# Fitting an antibody to a patch of arginine and tryptophan

How does an antibody grip a surface that is both positively charged and greasy? This site, on a GIY-YIG domain-containing protein from Rhodobacterales, mixes arginines and lysines with bulky tryptophans. A binder has to accommodate charged tips, long hydrocarbon stems and flat rings in a small space.

The target sequence is: MSIYHLVIRSSQNCDMTHFVYIMASRPNGAIYIGRTRDLHSRVQHHRDGRSVHTAKYKIKTLVWFETHDDFDTSLRRERAIKRWRRAWKNQLIHTANPHWQDITIHIPV

The starting antibody Fv, with its heavy and light variable domains, is: VH: QVQLVQSGAEVKKPGASVKVSCKASGYTFTKISIHWVRQAPGQGLEWMGETIIRFGTTTYNEKFKGKATMTRDTSTSTAYMELSSLRSEDTAVYYCTIEDPDLAALDYWGQGTLVTVSS VL: DIVMTQTPLSLSVTPGQPASISCRSSQSLLDDNGFNNLEWYLQKPGQSPKLLIYKASNRFSGVPDRFSGSGSGTGFTLKISRVEAEDVGVYYCFQGRKPPYTFGGGTKLEIK

This is the structural model for those sequences.
Amino acid sequence: MSIYHLVIRSSQNCDMTHFVYIMASRPNGAIYIGRTRDLHSRVQHHRDGRSVHTAKYKIKTLVWFETHDDFDTSLRRERAIKRWRRAWKNQLIHTANPHWQDITIHIPV
Amino acid sequence: QVQLVQSGAEVKKPGASVKVSCKASGYTFTKISIHWVRQAPGQGLEWMGETIIRFGTTTYNEKFKGKATMTRDTSTSTAYMELSSLRSEDTAVYYCTIEDPDLAALDYWGQGTLVTVSS
Amino acid sequence: DIVMTQTPLSLSVTPGQPASISCRSSQSLLDDNGFNNLEWYLQKPGQSPKLLIYKASNRFSGVPDRFSGSGSGTGFTLKISRVEAEDVGVYYCFQGRKPPYTFGGGTKLEIK
């Protein structure tokens, strides 16, 4: 169990939770990095093809996320990960999710 | 301050092996990658591979698979590159260099290690 | 592999005059997040390479503002607005978009 895959579930803080997440088309395939306060809804938007980039590259699988307590921290984290070279992004996913499985069932409710 | 200190120059015969060390200080070692770059005499720079230190994972330039083995020791903040079955064309200066993933560039370089392969 | 082609191979410049070095890549270096994964390095005689520019146009800490990078996709330029004696050495472009990462062949800058 990797600390990078730790899902924090807190019903008391759901409305204040900020997510940084990665979607993928397939293992080691095309990826999309995003930030949201409503990860369930955002994943569904990607699956429905409502985002131009992820629809084009068939990026429909949630493979990684982490939670943050505030907007600024989540924004800085998203921006940092987006600048990483792909090898670091792949390693972040692989450590917590070596088979790049869909982890939508792990999103805190 | 950030510093990469490499092991000293080596003279080897064809067929031997050499292990170059690269000791890092001034960074949290587990938060970086170490890349290896070679420069043959009078030539340009050639990327050899990268080790993501936290995870110990290495991506090799295919040209050097089977020639180079890249490892690290987090307890001593040291990266290593071993070259096997040395040939005269392996004569080069070998650099280690840091990638901070948040910069995503090779921001600090070791002083280089000259490996000379001659009979 | 992404091939990086630098021009010119060498450059001789009067101090105080501008210099320009070109780098072309065989594939686009623009990633899905809008970053061009192109870096510029200077190797002064007898020294290790040093980072000048990353993500095509960002100066690394401590690099003088007479250095600037520009370009996108497959074509990139390093400009030195007023060349100084300390700028002598070999300049390399480098792509960090796809392994194996690759350097250009180098451009030697000399003072007239």
């Amino acid at each position: 169990m990797s600390i990078y895959h730790l899902v924090i579930r807190s019903s008391q803080n759901c409305d204040m939770t900020h997510f940084v997440y990665i979607m993928a088309s397939r293992p080691n395939g095309a990826i999309y990095i995003g930030r949201t306060r409503d990860l369930h809804s955002r994943v569904q938007h990607h699956r429905d093809g409502r985002s131009v980039h992820t629809a084009k590259y068939k990026i429909k699988t949630l493979v990684w996320f982490e939670t943050h307590d505030d907007f600024d921290t989540s924004l800085r984290r998203e921006r940092a990960i987006k600048r990483w070279r792909r090898a670091w992004k792949n390693q972040l996913i692989h450590t917590a999710n070596p088979h790049w499985q869909d982890i939508t069932i792990h999103i805190p409710v | 301050q950030v510093q990469l200190v490499q092991s000293g120059a080596e003279v080897k015969k064809p067929g031997a092996s050499v292990k170059v060390s690269c000791k890092a200080s001034g960074y949290t070692f587990t938060k970086i990658s170490i890349h290896w770059v070679r420069q043959a005499p009078g030539q340009g720079l050639e990327w050899m591979g990268e080790t993501i230190i936290r995870f110990g994972t290495t991506t090799y330039n295919e040209k050097f698979k089977g020639k180079a083995t890249m490892t690290r020791d987090t307890s001593t903040s040291t990266a290593y590159m071993e070259l096997s079955s040395l040939r005269s064309e392996d004569t080069a200066v070998y650099y280690c260099t840091i990638e901070d993933p948040d910069l995503a560039a090779l921001d600090y370089w070791g002083q280089g290690t000259l490996v000379t392969v001659s009979s | 592999d992404i091939v990086m082609t630098q021009t010119p191979l060498s450059l001789s410049v009067t101090p105080g005059q501008p210099a320009s070095i070109s780098c072309r890549s065989s594939q686009s270096l623009l990633d899905d997040n809008g970053f061009n994964n192109l870096e510029w390095y200077l190797q002064k005689p007898g020294q290790s390479p040093k980072l000048l520019i990353y993500k095509a146009s960002n100066r690394f800490s401590g690099v003088p503002d007479r250095f600037s990078g520009s370009g996108s996709g497959t074509g990139f330029t390093l400009k030195i607005s007023r060349v100084e004696a300390e700028d002598v050495g070999v300049y390399y472009c480098f792509q960090g978009r796809k392994p194996p990462y690759t350097f250009g062949g180098g451009t030697k800058l000399e003072i007239k």

Every structure and every change in binding here comes from computation, not experiment. Residues are numbered sequentially along each chain, and those marked heavy or light belong to the antibody. Each variant is compared with the baseline, the best design so far.

## The heavy chain's CDR-H2 loop

What does heavy R54I do, given that heavy Arg54 has no lasting contact with the target? The swap is predicted to leave binding about the same. Isoleucine finds no partner either, and light Asp32 slips off target His53 at no apparent cost.

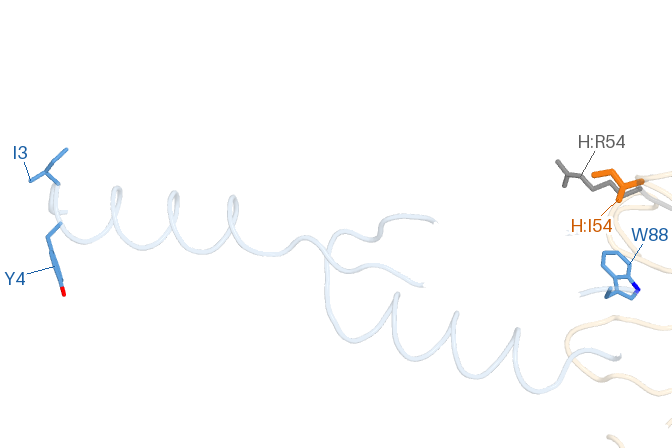
Heavy R54I near target Ile3, Tyr4 and Trp88, with the old side chain gray, the new one orange and target residues blue. Throughout, dashed lines are the polar contacts of just the one model drawn; a bond that most other predictions lack is treated as absent in the text.

What about heavy R54S, which makes the same unengaged arginine small and polar? Predicted binding again holds steady. Serine also stays clear of the target, suggesting that neither size nor charge matters much here in the starting design.

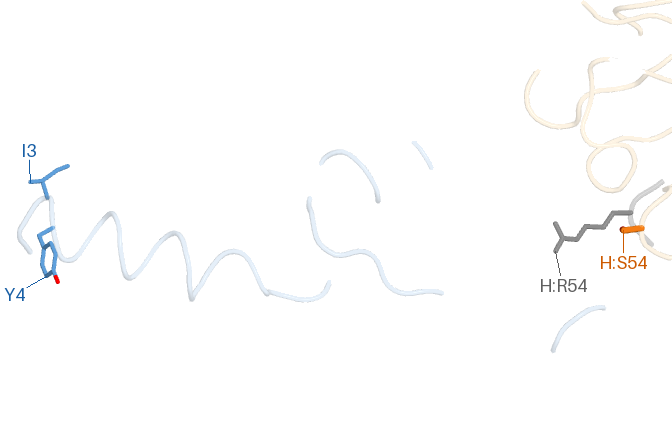
Heavy R54S near target Ile3 and Tyr4.

## The light chain and the basic stretch

What happens when heavy I32E joins light F94L, G96H and Y101T? Heavy Ile32 grazes target Trp88, while all three light residues brush target Arg85, with light Tyr101 also near target Ala87. The variant is predicted to weaken binding sharply, and no reliable bound arrangement emerges. These residues may shape the pocket despite their faint contacts, but no single swap can be blamed.

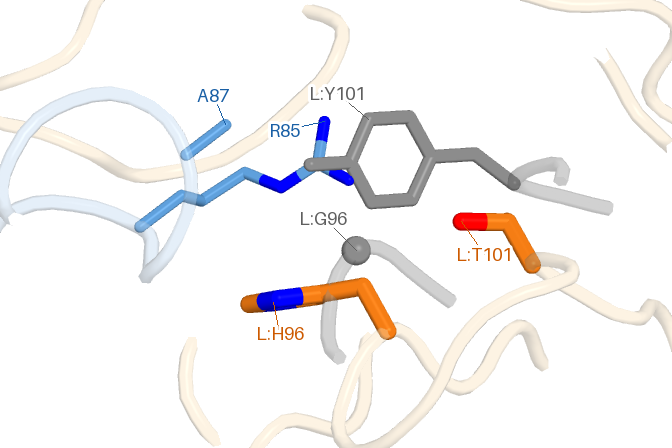
Light G96H and Y101T beside target Arg85 and Ala87.

How does light F35V fare, replacing a ring that lies against target Lys82 and Arg83? It is predicted to weaken binding greatly. Valine reaches neither residue, and hydrogen bonds vanish from light Asn33 to target Lys89 and from light Lys55 to the backbone of target Arg83. The ring probably covers the long lysine and arginine stems and steadies its neighbors.

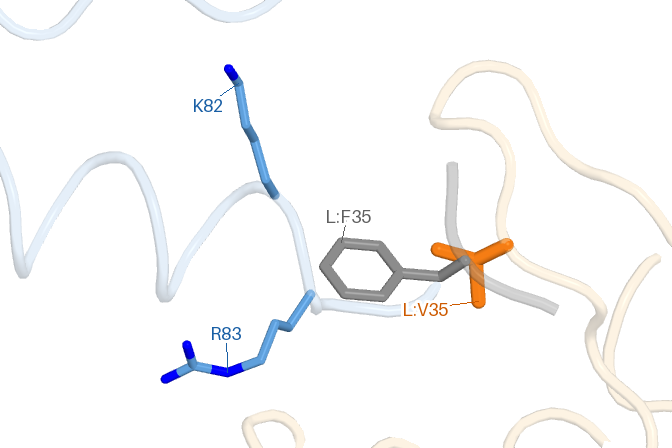
Light F35V beside target Lys82 and Arg83.

And light F35M, together with heavy I52V, R54K and D102E? Besides the ring and the idle arginine, this changes heavy Ile52, which rests on target Ala87, Trp88 and Gln91, and heavy Asp102, which hydrogen-bonds to target Arg83 and Trp84. Binding is predicted to weaken steeply.

Heavy Glu102 adds a salt bridge to target Arg83, but heavy Val52 keeps only target Trp88, and light Met35 makes no stable contact. Heavy Glu99 also loses its salt bridge to target Arg85. Removing the ring is a plausible cause, though the other swaps may contribute.

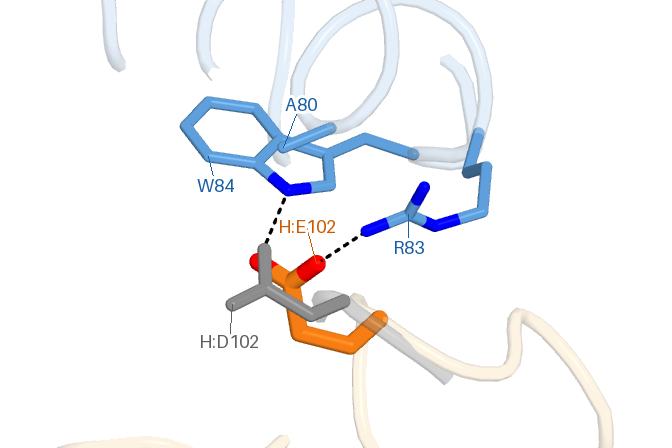
Heavy D102E beside target Ala80, Arg83 and Trp84.

What comes of light P99Y, at a proline with no regular target contact? This swap is predicted to strengthen binding, and it enters the baseline. The tyrosine settles on target Ala87, whose small side chain likely leaves room for a ring. Contacts shift around it: heavy Ile52 leaves that alanine, light Asp32 pairs with target Arg86, and light Tyr101 leans on target Arg85.

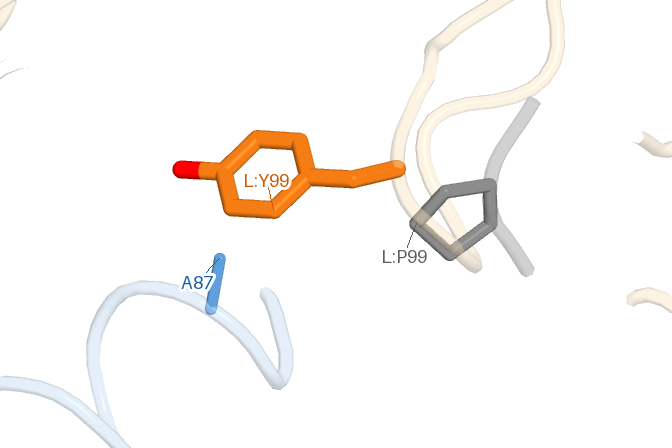
Light P99Y beside target Ala87.

What if heavy R54T is paired with light F35Y? In this baseline, heavy Arg54 lies near the like-charged target Arg77, and light Phe35 still covers target Lys82 and Arg83. The pair is predicted to strengthen binding, so both are kept. Tyrosine preserves the ring's contacts, while threonine removes the positive charge and touches target Trp88. Relieved repulsion and extra packing could both help, but the swaps' shares cannot be separated.

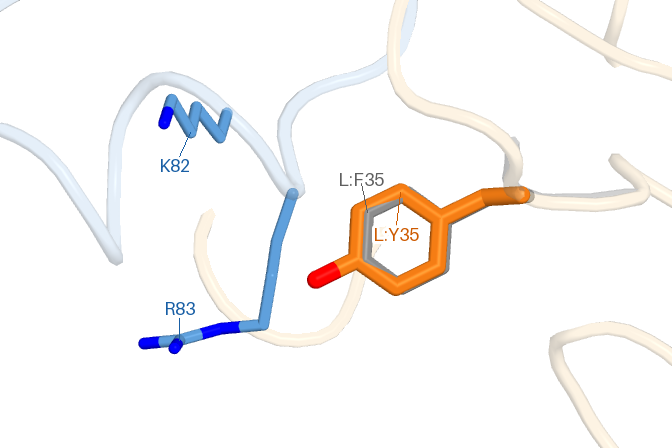
Light F35Y beside target Lys82 and Arg83.

## Around target Gln91 and Lys89

What is the effect of heavy T57S, where threonine both touches and hydrogen-bonds to target Gln91? Little change in binding is predicted. Serine stays against the glutamine without the hydrogen bond, so that bond appears to contribute little.

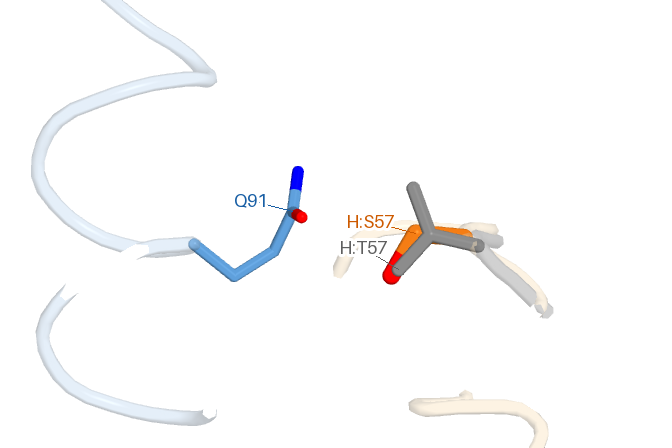
Heavy T57S beside target Gln91.

How does heavy T57S do alongside heavy G56D, heavy D107P and light N33S? Heavy Gly56 and Asp107 have no settled contacts, while light Asn33 rests on target Lys82 and hydrogen-bonds to target Lys89. Together the swaps are predicted to strengthen binding, and all four join the baseline.

Light Ser33 keeps only target Lys82, heavy Ser57 now hydrogen-bonds to target Gln91, and heavy Asp56 and Pro107 remain off the target. Elsewhere, heavy Phe55 reaches target Trp84, and heavy Asp102 trades its backbone bond to target Arg83 for a salt bridge. The loops may sit better, though the contacts single out no cause.

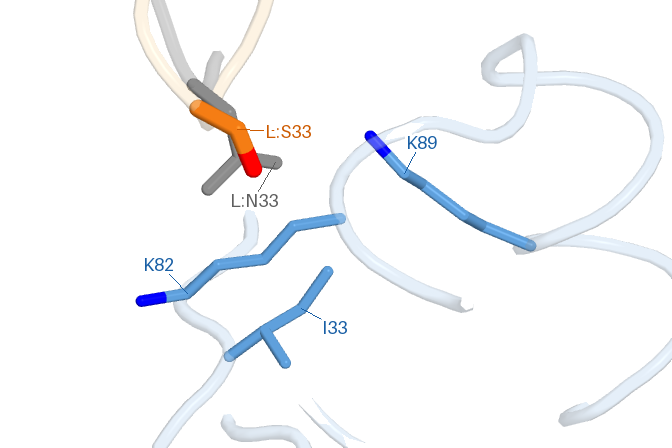
Light N33S near target Ile33, Lys82 and Lys89.

What follows from light D31G, which removes an aspartate paired with target Lys89? Binding is predicted to stay much as it is. Glycine makes no contact, but light Ser33 picks up a hydrogen bond to that lysine, perhaps compensating.

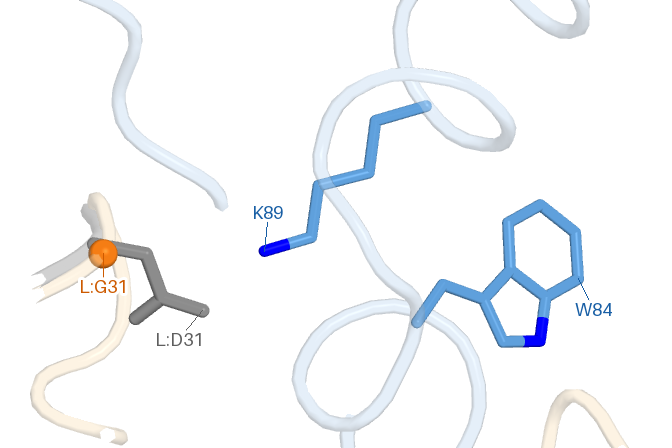
Light D31G near target Trp84 and Lys89.

## Around target Arg83 and Arg85

What do heavy K31F, P101L and D102N do with light E39R? Heavy Lys31 skims target Trp88, and heavy Pro101 nestles against target Trp84 and Trp88. Heavy Asp102 and light Glu39 form salt bridges with target Arg83 and Arg85, respectively. The combination is predicted to weaken binding severely, leaving no trustworthy model of the complex. Facing arginine with arginine is one likely problem and disturbing the proline is another, but neither is tested alone.

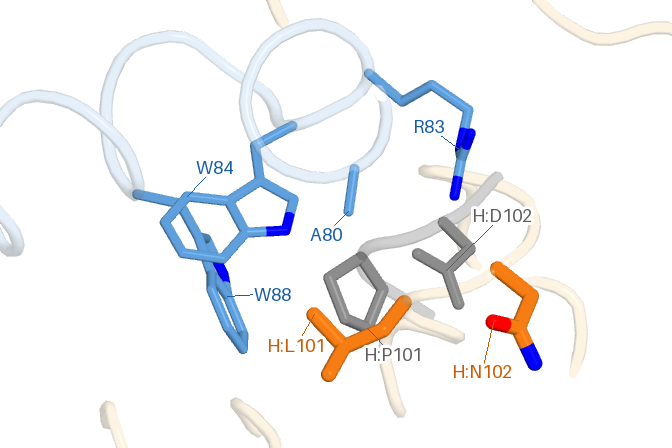
Heavy P101L and D102N, overlaid on the baseline's pose, near target Ala80, Arg83, Trp84 and Trp88.

How about light Y101E, at a tyrosine that only brushes target Arg85 and Ala87? The prediction is essentially unchanged binding. The glutamate does form a salt bridge with that arginine, but heavy Glu99 and light Glu39 already pair with it, so another acid may add little.

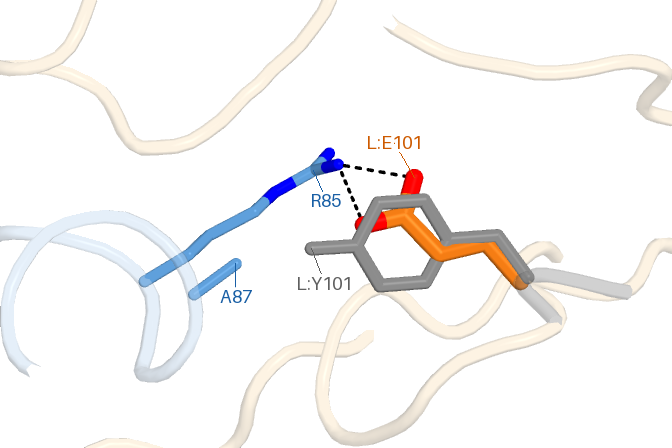
Light Y101E beside target Arg85 and Ala87.

What results from heavy I32L with D102H, altering the faint touch on target Trp88 and the salt bridge to target Arg83? No real shift in binding is predicted. Leucine grazes the tryptophan as before, and histidine hydrogen-bonds to the arginine. A polar partner seems sufficient there.

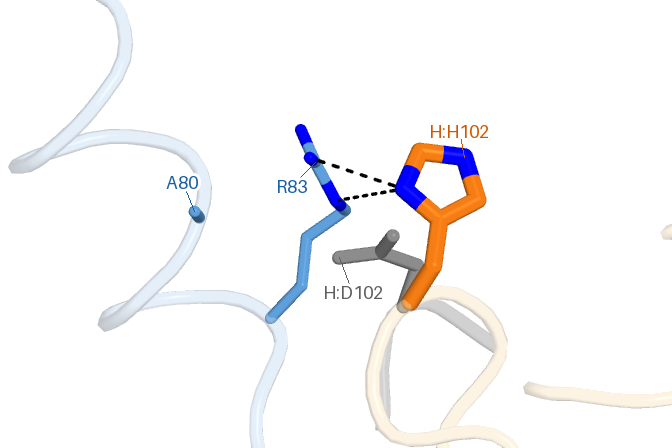
Heavy D102H beside target Ala80 and Arg83.

Where does heavy L106I lead, at a leucine on the fringe of target Arg85? Predicted binding stays level. Isoleucine is just as peripheral, and heavy Ala104 exchanges its backbone hydrogen bond to that arginine for packing.

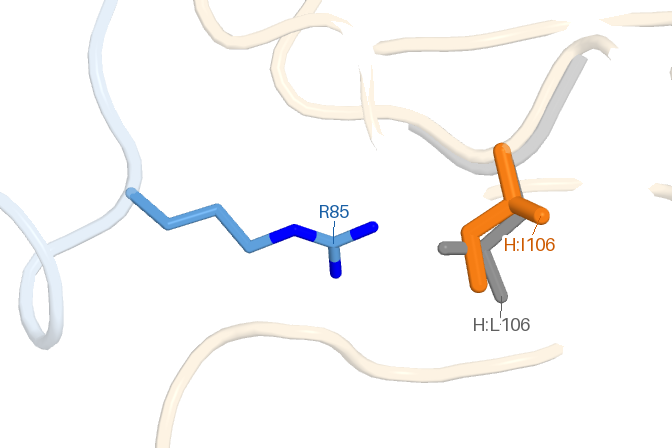
Heavy L106I near target Arg85.

What happens with heavy S33I plus light D32W, G96D and R97Q? Heavy Ser33 hydrogen-bonds to target Trp88, and light Asp32 touches target Ile31 and pairs with target Lys89. Light Gly96 borders target Arg85, while light Arg97 sits near the like-charged target Arg86. This variant is predicted to weaken binding drastically, and its placement on the target is unresolved. Lost polar bonds and added bulk could each be responsible.

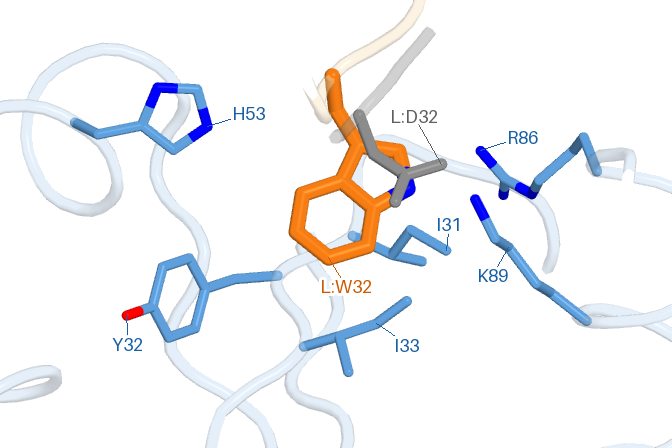
Light D32W, overlaid on the baseline's pose, near target Ile31, Tyr32, Ile33, His53, Arg86 and Lys89.

How does light E39W fare, putting a ring where glutamate forms a salt bridge with target Arg85? The swap is predicted to weaken binding. Tryptophan lies against the arginine, which gains heavy Glu50 as a partner, but heavy Glu99 loses its hydrogen bond to target Trp88 and heavy Asp102 its salt bridge to target Arg83. The pocket probably suits a compact acid better than a bulky ring.

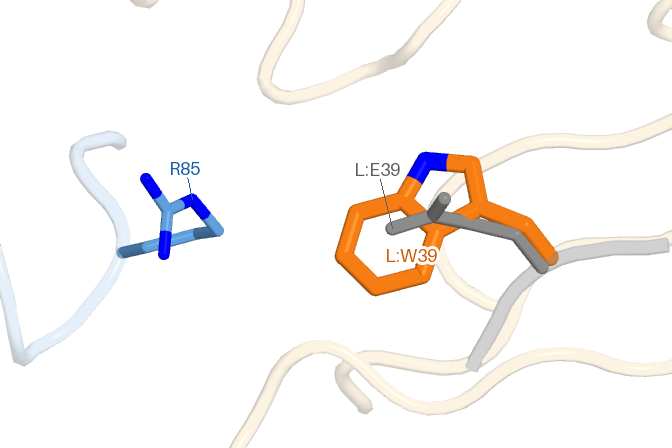
Light E39W beside target Arg85.

## The flanks at target Arg86 and Gln91

What does light R97Y change, at the arginine that sits near target Arg86? Binding is predicted to be about equal. Tyrosine replaces the like-charge encounter with packing, while heavy Phe55 loses target Trp84. The changes may offset each other, or the repulsion may be mild.

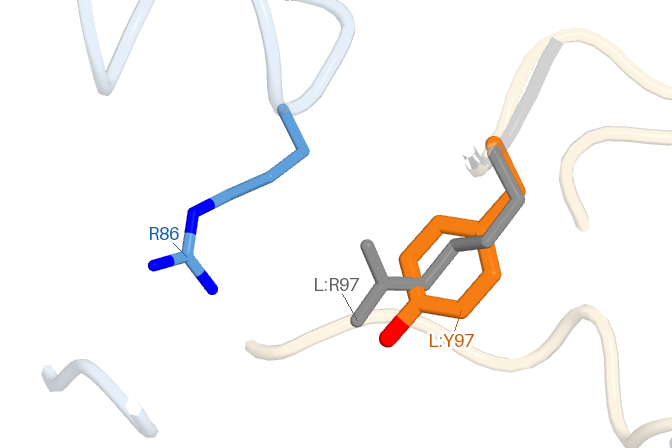
Light R97Y beside target Arg86.

And heavy I32V with S57T, at the residues that graze target Trp88 and hydrogen-bond to target Gln91? The pair makes no appreciable difference to predicted binding. Both new residues keep those contacts, consistent with serine and threonine being interchangeable at heavy position 57.

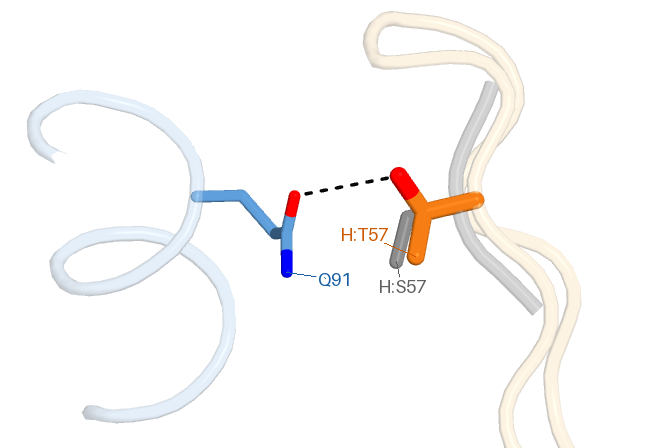
Heavy S57T beside target Gln91.

## What this target wants

The best design carries heavy R54T, G56D, T57S and D107P with light N33S, F35Y and P99Y. It is predicted to bind far more strongly than the start, with a confidently modelled interface.

Its sequence is: VH: QVQLVQSGAEVKKPGASVKVSCKASGYTFTKISIHWVRQAPGQGLEWMGETIITFDSTTYNEKFKGKATMTRDTSTSTAYMELSSLRSEDTAVYYCTIEDPDLAALPYWGQGTLVTVSS VL: DIVMTQTPLSLSVTPGQPASISCRSSQSLLDDSGYNNLEWYLQKPGQSPKLLIYKASNRFSGVPDRFSGSGSGTGFTLKISRVEAEDVGVYYCFQGRKYPYTFGGGTKLEIK

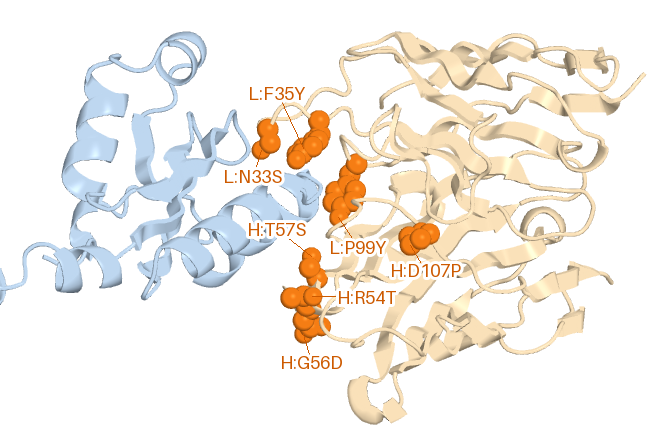
The final complex, with the target pale blue, the antibody pale orange and side chains that differ from the start as orange spheres.

The predictions favor an aromatic ring at light position 35, across target Lys82 and Arg83, and a tyrosine at light position 99, over target Ala87. They favor glutamate at light position 39, which holds target Arg85 together with heavy Glu99. Heavy position 102 appears to need only a polar partner for target Arg83, and heavy position 57 takes either serine or threonine.

In the best model, heavy Ile52, Thr54, Phe55 and Pro101 pack around target Trp88, the last two also covering target Trp84, while heavy Ser33 supplies a hydrogen bond to target Trp88. The individual worth of these contacts remains untested.

The predictions argue against losing the ring at light position 35 or putting bulk in place of light Glu39. More tentatively, they argue against a positive charge facing target Arg85, or larger residues at heavy Ser33 and light Gly96, all tried only in combinations. Extra salt bridges bring no automatic gain: this site seems to favor an acid in the right pocket, with rings covering the greasy surface around it.